# Mutating an antibody Fv against Haloquadratum ribonuclease H

The target was type 1 ribonuclease H from Haloquadratum, of a family that cleaves RNA in RNA–DNA hybrids. The site covered a largely polar helical surface and the loops and strand beside it.

Target sequence: MSTDNNRLILTADGAASNNQSQTDRKAGIGYVISSAGTKITEQSQFLGQGELYTNNFAEYRAVIQGLEWIRQDYDLSSVSVDIHTDSQLLINQVRGEYSTNEPHLVEQRNTLQDLVSECDECQFKHVSESDENLVGRADTLASEATQQ

Starting Fv: VH: QVQLTESGPGLVAPSQSLSITCTVSGFSGTNFIVHWVRQPPGKGLEWLVVIYLFGATYYNSALKSRLSISKDNSKSQVFLKMNSLQTDDTAMYYCARKNTMSYWGQGTTLTVSS VL: DIELTQSPATLSVTPGDSVSLSCRASQSVYSLLHWYQQKSHESPRLLIKYASTLMSGIPSRFSGSGSGTDFTLSINSVETEDFGMYFCQQGYSRILTFGGGTKLEIK

The two are predicted to dock like this:
């Protein structure tokens, strides 16, 4: 019935531990997918441990895995996705406005750009954690995931 | 399935301008990344330019002063323009899609000859 | 710009041979190197992305390795449909560059 079933909001956040040892640093992600004000799913996932598992890497993975979740049940070419993140760096890098100098982030940026290009429509919105309840929930899911 | 089709003038005189179009079909989205790559006869591949999802562009350093790229998302088309053509601009011109260029058109031949 | 040097320029082999093609970068591109195949009268086709990730539909006799400045494309037991040109391409810089290519031809 409604074309609004083809408009999804992906709210995503990544977290990394404040561990002083970079080899012991842990990263996790959280994301919430909603449509028309109704929550469809929320996910929390431990990413891994090690030097490459930084906050920025987790921010990318949260968005990427959220889009991959959507792709399992939706045809991306027939949906519109609004991506909400508190990472302005991610947004500017994905848009090509900023250079991406870290090699592991270059691969993630490219992966995300390619996923976005599969969507009928996809837009990024920078959201403040204090301005958005779903950003707060995604942050909690990500932070809890680092403890696994 | 996604297809890319290049179209252009075929034969152009030296000092004129080139305009070629890449049309993306089989894909209804408005956000796409397109590269242009050329190949002179019997030679290797030369990357020319990319246009990103929201319009950011990066150009081959040696050709930047002669190149421009634009897109029309509503028609799923990307346009390459090159000024001041010389005979050594004779090549096959390809458009390719995605960051790792996983989709390629069949190419269109440009001959620059007086 | 980052220069990519491919060697050898031409490699003549008998079907069934195993071969390695080299790509050397003028500076580190980490693992951001991709390999393409171009058969006669065809468009390039992406074989391997990010040094070692085989694209869907590419036969498992193809593999890639390396990081930093030195990269190798290997073909185990070359088949007649494998001859053609092979190009490496770095994706680390905003300004992308291709290597000069290696021609794989049947002896």
């Amino acid at each position: 019935m409604s074309t609004d079933n083809n408009r999804l909001i992906l709210t995503a956040d990544g977290a990394a531990s404040n561990n002083q040892s970079q080899t012991d640093r842990k990263a996790g992600i959280g994301y919430v997918i909603s449509s028309a004000g109704t929550k469809i799913t929320e996910q929390s996932q431990f990413l891994g441990q090690g030097e490459l598992y930084t906050n920025n890497f987790a921010e990318y993975r949260a968005v990427i895995q959220g889009l991959e979740w959507i792709r399992q049940d939706y045809d991306l070419s027939s949906v519109s996705v609004d991506i909400h993140t508190d990472s302005q760096l991610l947004i500017n890098q994905v848009r090509g406005e900023y250079s991406t100098n870290e090699p592991h982030l270059v691969e993630q940026r490219n992966t995300l750009q390619d996923l976005v290009s599969e969507c009928d429509e996809c837009q990024f919105k920078h959201v403040s954690e204090s301005d958005e309840n779903l950003v707060g929930r995604a942050d909690t899911l990500a932070s809890e995931a680092t403890q696994q | 399935q996604v297809q890319l089709t290049e179209s252009g003038p075929g034969l152009v005189a030296p000092s004129q301008s080139l305009s070629i179009t890449c049309t993306v079909s089989g894909f209804s989205g408005t956000n796409f990344i397109v590269h242009w790559v050329r190949q002179p006869p019997g030679k290797g591949l030369e990357w020319l330019v990319v246009i990103y999802l929201f319009g950011a562009t990066y150009y081959n350093s040696a050709l930047k002063s002669r190149l421009s790229i634009s897109k029309d998302n509503s028609k799923s088309q990307v346009f390459l323009k090159m000024n001041s053509l010389q005979t050594d601009d004779t090549a096959m011109y390809y458009c390719a899609r995605k960051n790792t260029m996983s989709y390629w058109g069949q190419g269109t031949t440009l001959t620059v000859s007086s | 710009d980052i220069e990519l040097t491919q060697s050898p320029a031409t490699l003549s082999v008998t079907p069934g041979d195993s071969v390695s093609l080299s790509c050397r970068a003028s500076q580190s591109v980490y693992s951001l190197l991709h390999w393409y195949q171009q058969k006669s009268h065809e468009s390039p086709r992406l074989l391997i992305k990010y040094a070692s990730t085989l694209m869907s539909g590419i036969p498992s006799r193809f593999s890639g390795s390396g990081s930093g400045t030195d990269f190798t494309l290997s073909i185990n037991s070359v088949e007649t449909e494998d001859f053609g040109m092979y190009f490496c391409q770095q994706g680390y810089s905003r300004i992308l560059t291709f290597g000069g290519g290696t021609k794989l031809e049947i002896k």

Numbering is sequential along each chain. Antibody residues are marked HC (heavy chain) or LC (light chain), and unmarked residues are the target's. All structures and effects on binding were computed, not measured. Each mutant was built on the template, the best design at that point.

## LC Y to R at position 50

LC Y50, in CDR-L2, lay against E107. Arginine here yielded a much looser predicted binder. The complex could not be modelled reliably, but a possible salt bridge was apparently no substitute for the ring.

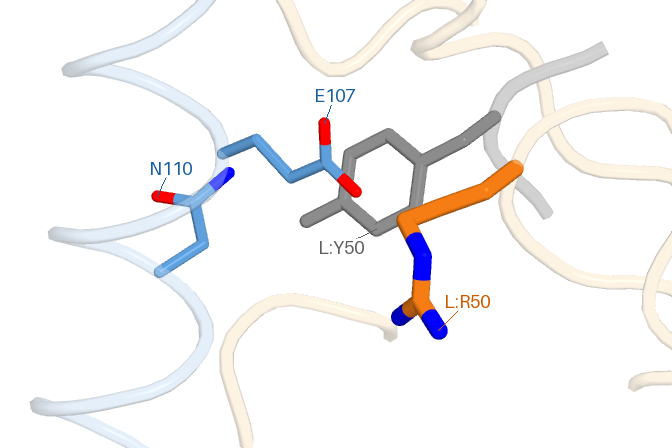
LC Y to R at position 50 near E107 and N110, with the old side chain gray, the new one orange and target residues blue. Only one of the repeated predictions is pictured each time, with dashes for its possible hydrogen bonds; the description keeps to bonds found in a majority of the models.

## HC F to M at position 54, LC Y to A at position 92

HC F54 rested on R95 and F124, while LC Y92 grazed N101 and P103. This mutant was predicted to bind far more weakly than the template. Its placement was uncertain, and losing either aromatic ring could have been responsible.

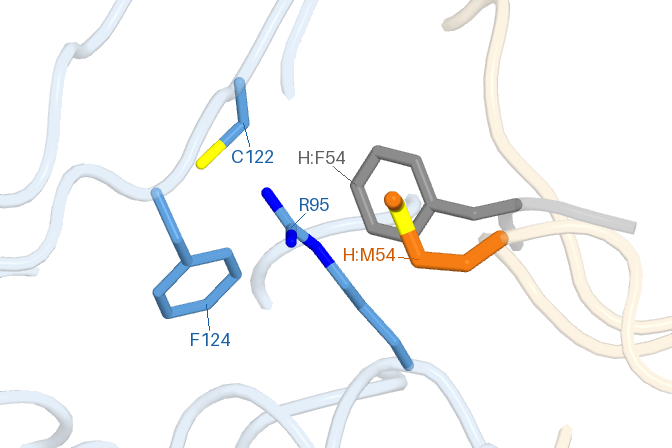
HC F to M at position 54, overlaid on the template's pose, with R95, C122 and F124.

## LC L to W at position 32

LC L32 made nonpolar contact with P103 and V106. Tryptophan severely impaired predicted binding. No dependable model emerged, though the indole may have been too bulky to fit against the helix.

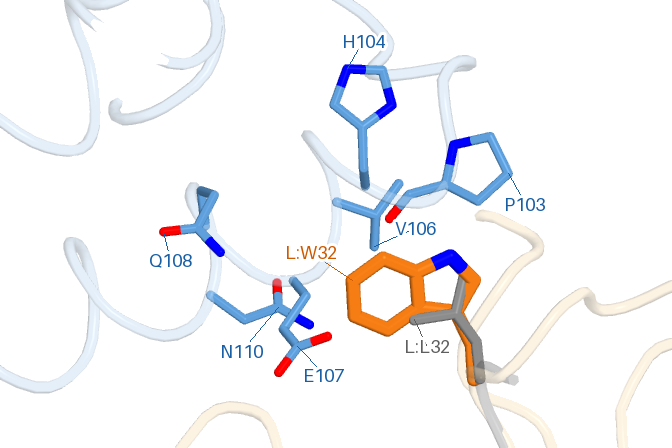
LC L to W at position 32, overlaid on the template's pose, near P103, V106 and E107.

## HC K to G at position 98

HC K98, in CDR-H3, leaned on D114 and formed a salt bridge with E118. Glycine yielded a binder predicted to be about equivalent to the template, which was retained. Only a glancing contact with D114 remained, so the salt bridge probably contributed little, as is common when charges must shed water to pair.

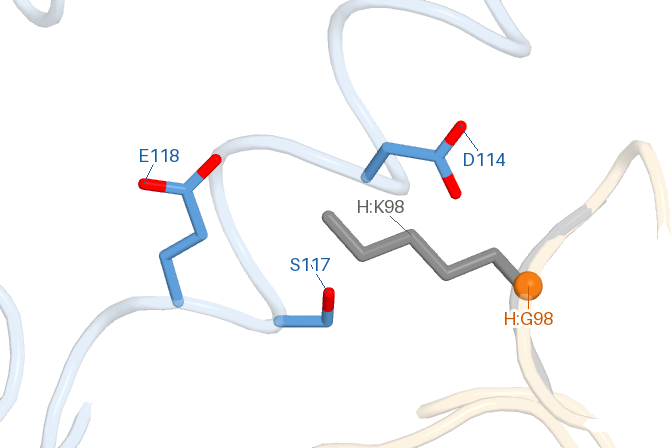
HC K to G at position 98, with D114, S117 and E118.

## HC S to A at position 28, LC Y to R at position 92

HC S28 hydrogen-bonded to the S77 backbone, and LC Y92 sat at the edge of N101 and P103. The mutant was a much weaker binder in the prediction. Without a trustworthy pose, the lost hydroxyl could not be weighed against the replaced ring.

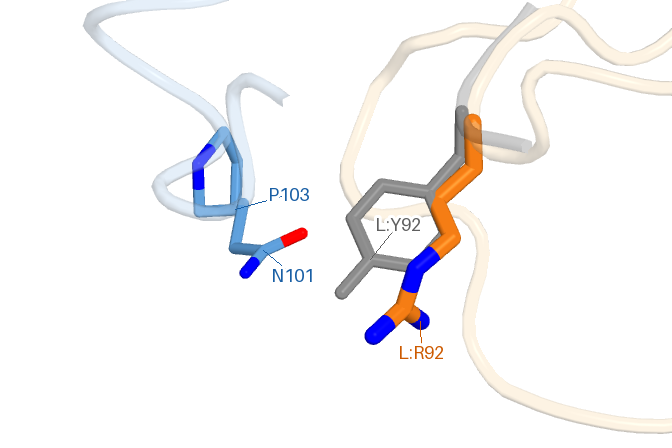
LC Y to R at position 92, overlaid on the template's pose, with N101 and P103.

## HC L to H at position 53, HC N to Y at position 99

HC L53 touched Q113, V116 and S117, while HC N99 hydrogen-bonded to N110, Q113 and D114. Together, the mutations sharply reduced predicted binding. The histidine bonded to S117 and the Q113 backbone, but the tyrosine kept only a backbone bond to D114 and contact with N110. Losing the asparagine's polar network may have outweighed the gains.

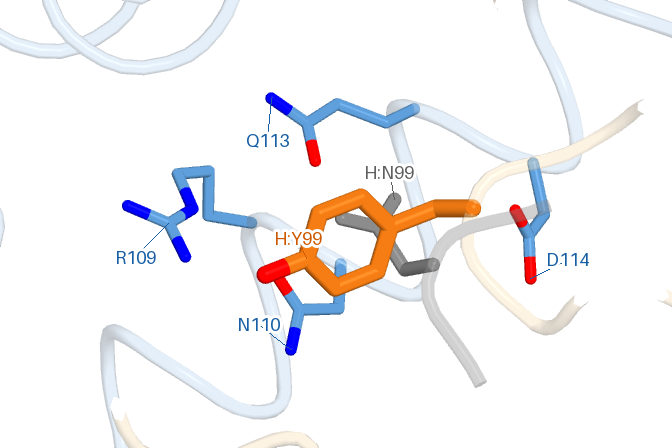
HC N to Y at position 99, with R109, N110, Q113 and D114.

## HC F to P at position 27, HC N to R at position 99

HC F27 lay against E118, and HC N99 made its hydrogen bonds along the helix. The pair yielded a far looser predicted binder, with no convincing pose. Proline may have distorted CDR-H1, or arginine may have been too long for the asparagine's niche.

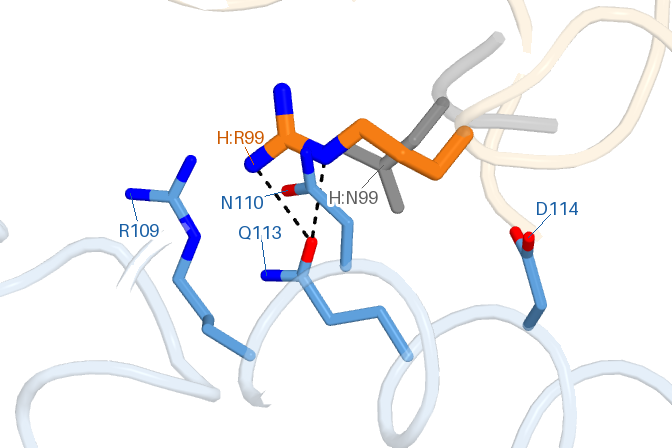
HC N to R at position 99, with R109, N110, Q113 and D114.

## HC N to T at position 31, LC Y to K at position 50

HC N31 brushed S117, E121 and C122, and LC Y50 contacted E107. This mutant was predicted to be much weaker and could not be placed reliably. Lysine echoed the earlier arginine, suggesting that LC position 50 needed its ring, although the threonine may also have contributed.

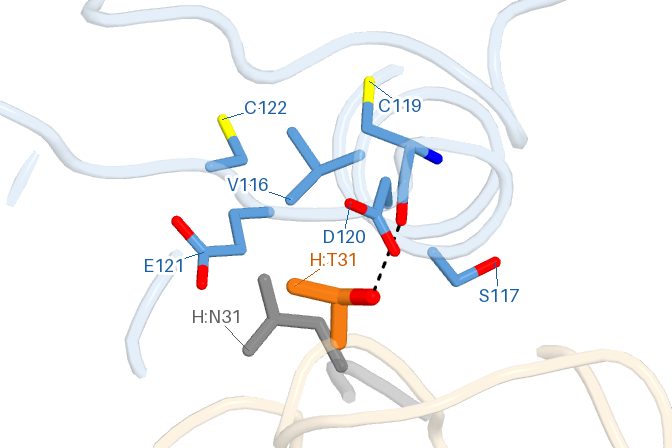
HC N to T at position 31, near S117, E121 and C122.

## HC L to P at position 53

HC L53, in CDR-H2, spanned Q113, V116 and S117. Proline greatly boosted predicted binding, and this mutant became the template. The proline itself touched only Q113, but CDR-H1 gained ground: HC F27 reached C119, HC N31 met V116, and HC S28 bonded to D120. LC R94 lost its bond to S99. A compact, rigid residue probably let the neighbouring loop settle closer.

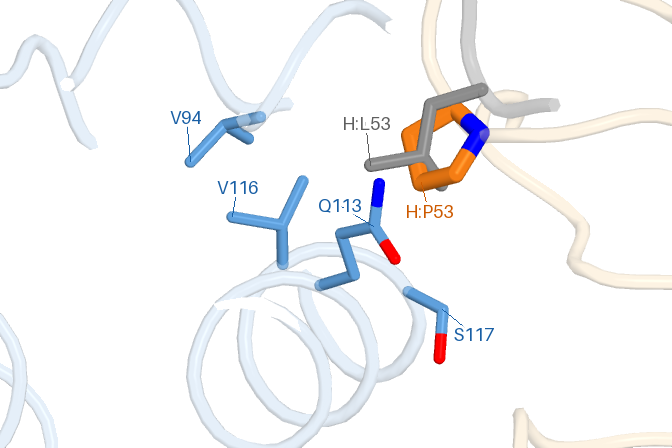
HC L to P at position 53, with V94, Q113, V116 and S117.

## HC I to L at position 33, LC Y to N at position 92

HC I33 now rested on Q113 and S117, and LC Y92 skimmed N101. These mutations yielded a looser predicted binder. Leucine kept Q113 but lost S117, and asparagine made no persistent contact, so either could have loosened the fit.

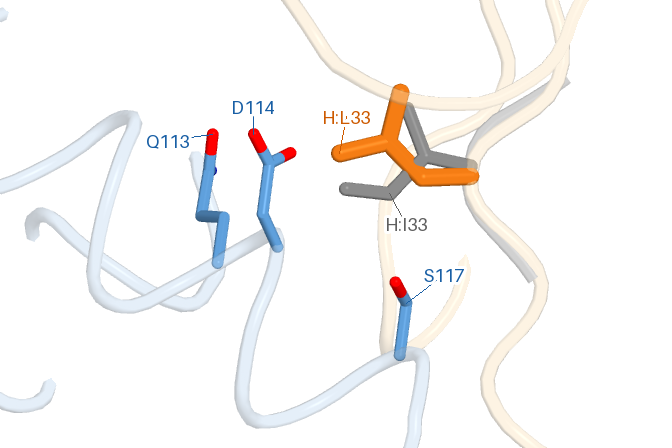
HC I to L at position 33, with Q113, D114 and S117.

## LC R to E at position 94

In this template, LC R94 hydrogen-bonded to the backbone of the target's Y98. The glutamate mutant was predicted to bind more strongly and was carried forward. The new side chain only grazed S99, so direct contacts did not explain the gain.

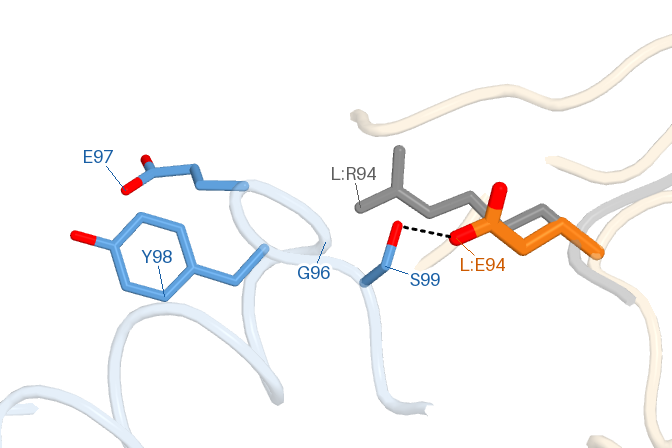
LC R to E at position 94, with target residues G96, E97, Y98 and S99.

## HC Y to W at position 52, HC K to Y at position 98

HC Y52 touched Q113, while HC K98 contacted D114, bonded to its backbone and paired with E118. The double mutation improved predicted binding and became the template. Tryptophan covered G96, R109 and Q113, tyrosine lay across D114 and E118, and LC Y92 reached V106. Broader aromatic packing plausibly outweighed the loss of the salt bridge and some HC N99 hydrogen bonds, though neither mutation was tested alone.

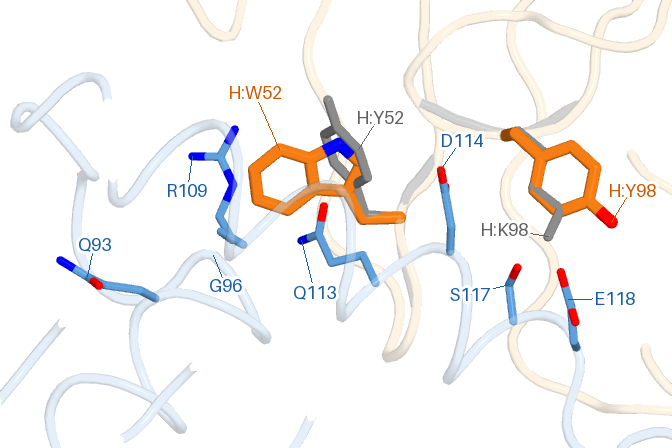
HC K to Y at position 98 and HC Y to W at position 52, near G96, R109, Q113, D114 and E118.

## HC N to G at position 99, LC E to H at position 94

HC N99 still touched N110 and bonded to Q113 and D114, while LC E94 lightly contacted S99, T100 and R109. This mutant was a far looser predicted binder. Neither new residue held a lasting contact, the Fv shifted, and bonds from LC Y50 to N110 and LC Y92 to N101 disappeared. Removing the asparagine may have unseated the interface, but the histidine could share the blame.

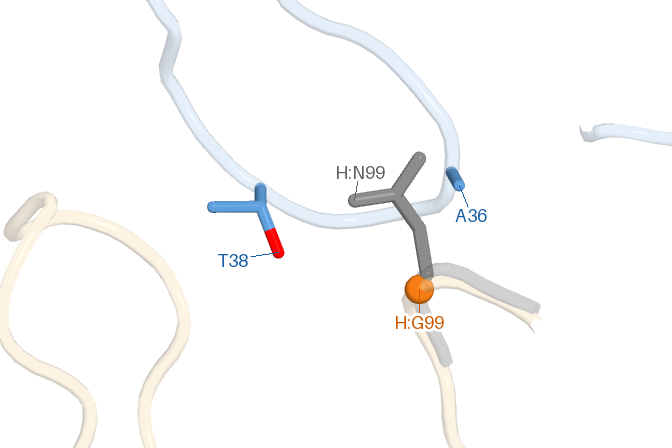
HC N to G at position 99, with the old binder overlaid on the new pose and A36 and T38 drawn.

## HC N to D at position 99

HC N99 sat against N110, bonding to Q113 and, through its backbone, to D114. Aspartate was about level with the template in predicted binding and was not adopted. It kept the N110 contact and backbone bond, but lost the Q113 bond and brought a like charge near D114. Shape therefore seemed to matter more here than the amide.

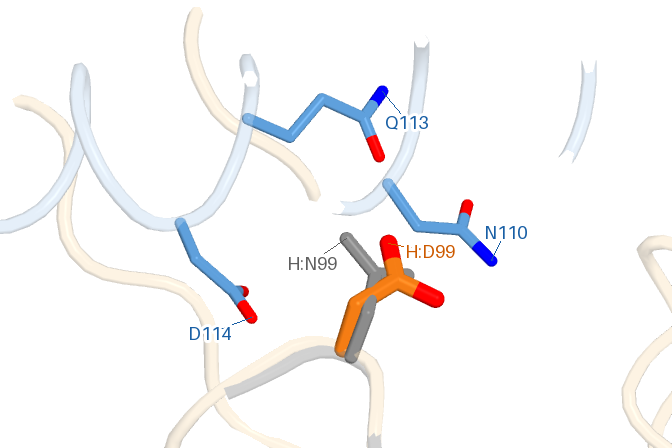
HC N to D at position 99, with N110, Q113 and D114.

## What the target wants from a binder

The best design carried HC W52, HC P53, HC Y98 and LC E94. It was predicted to bind far better than the starting Fv, with a confidently modelled interface.

Final Fv: VH: QVQLTESGPGLVAPSQSLSITCTVSGFSGTNFIVHWVRQPPGKGLEWLVVIWPFGATYYNSALKSRLSISKDNSKSQVFLKMNSLQTDDTAMYYCARYNTMSYWGQGTTLTVSS VL: DIELTQSPATLSVTPGDSVSLSCRASQSVYSLLHWYQQKSHESPRLLIKYASTLMSGIPSRFSGSGSGTDFTLSINSVETEDFGMYFCQQGYSEILTFGGGTKLEIK

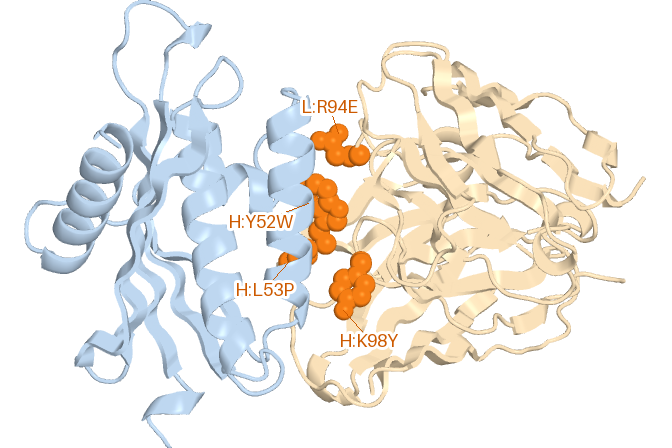
The final complex, with the target pale blue, the binder pale orange and mutated side chains as orange spheres.

The predictions favored a close fit along the helix from P103 to E118. Proline at HC 53, against Q113 and V116, gave the largest gain. Large aromatics at HC 52 and HC 98 helped as a pair, and glutamate surpassed arginine at LC 94. HC 99 appeared to need a short polar side chain beside N110 and D114, while LC 50 favored tyrosine against E107 and LC 32 favored leucine over tryptophan. HC F27, HC S28, HC N31, HC I33, HC F54 and LC Y92 also lined the interface and looked worth keeping, although they were only mutated in pairs.

The predictions argued against extra bulk at LC 32 and against adding basic residues merely because the target is acidic. Every mutant that introduced arginine or lysine fared far worse, and the salt bridge to E118 appeared dispensable.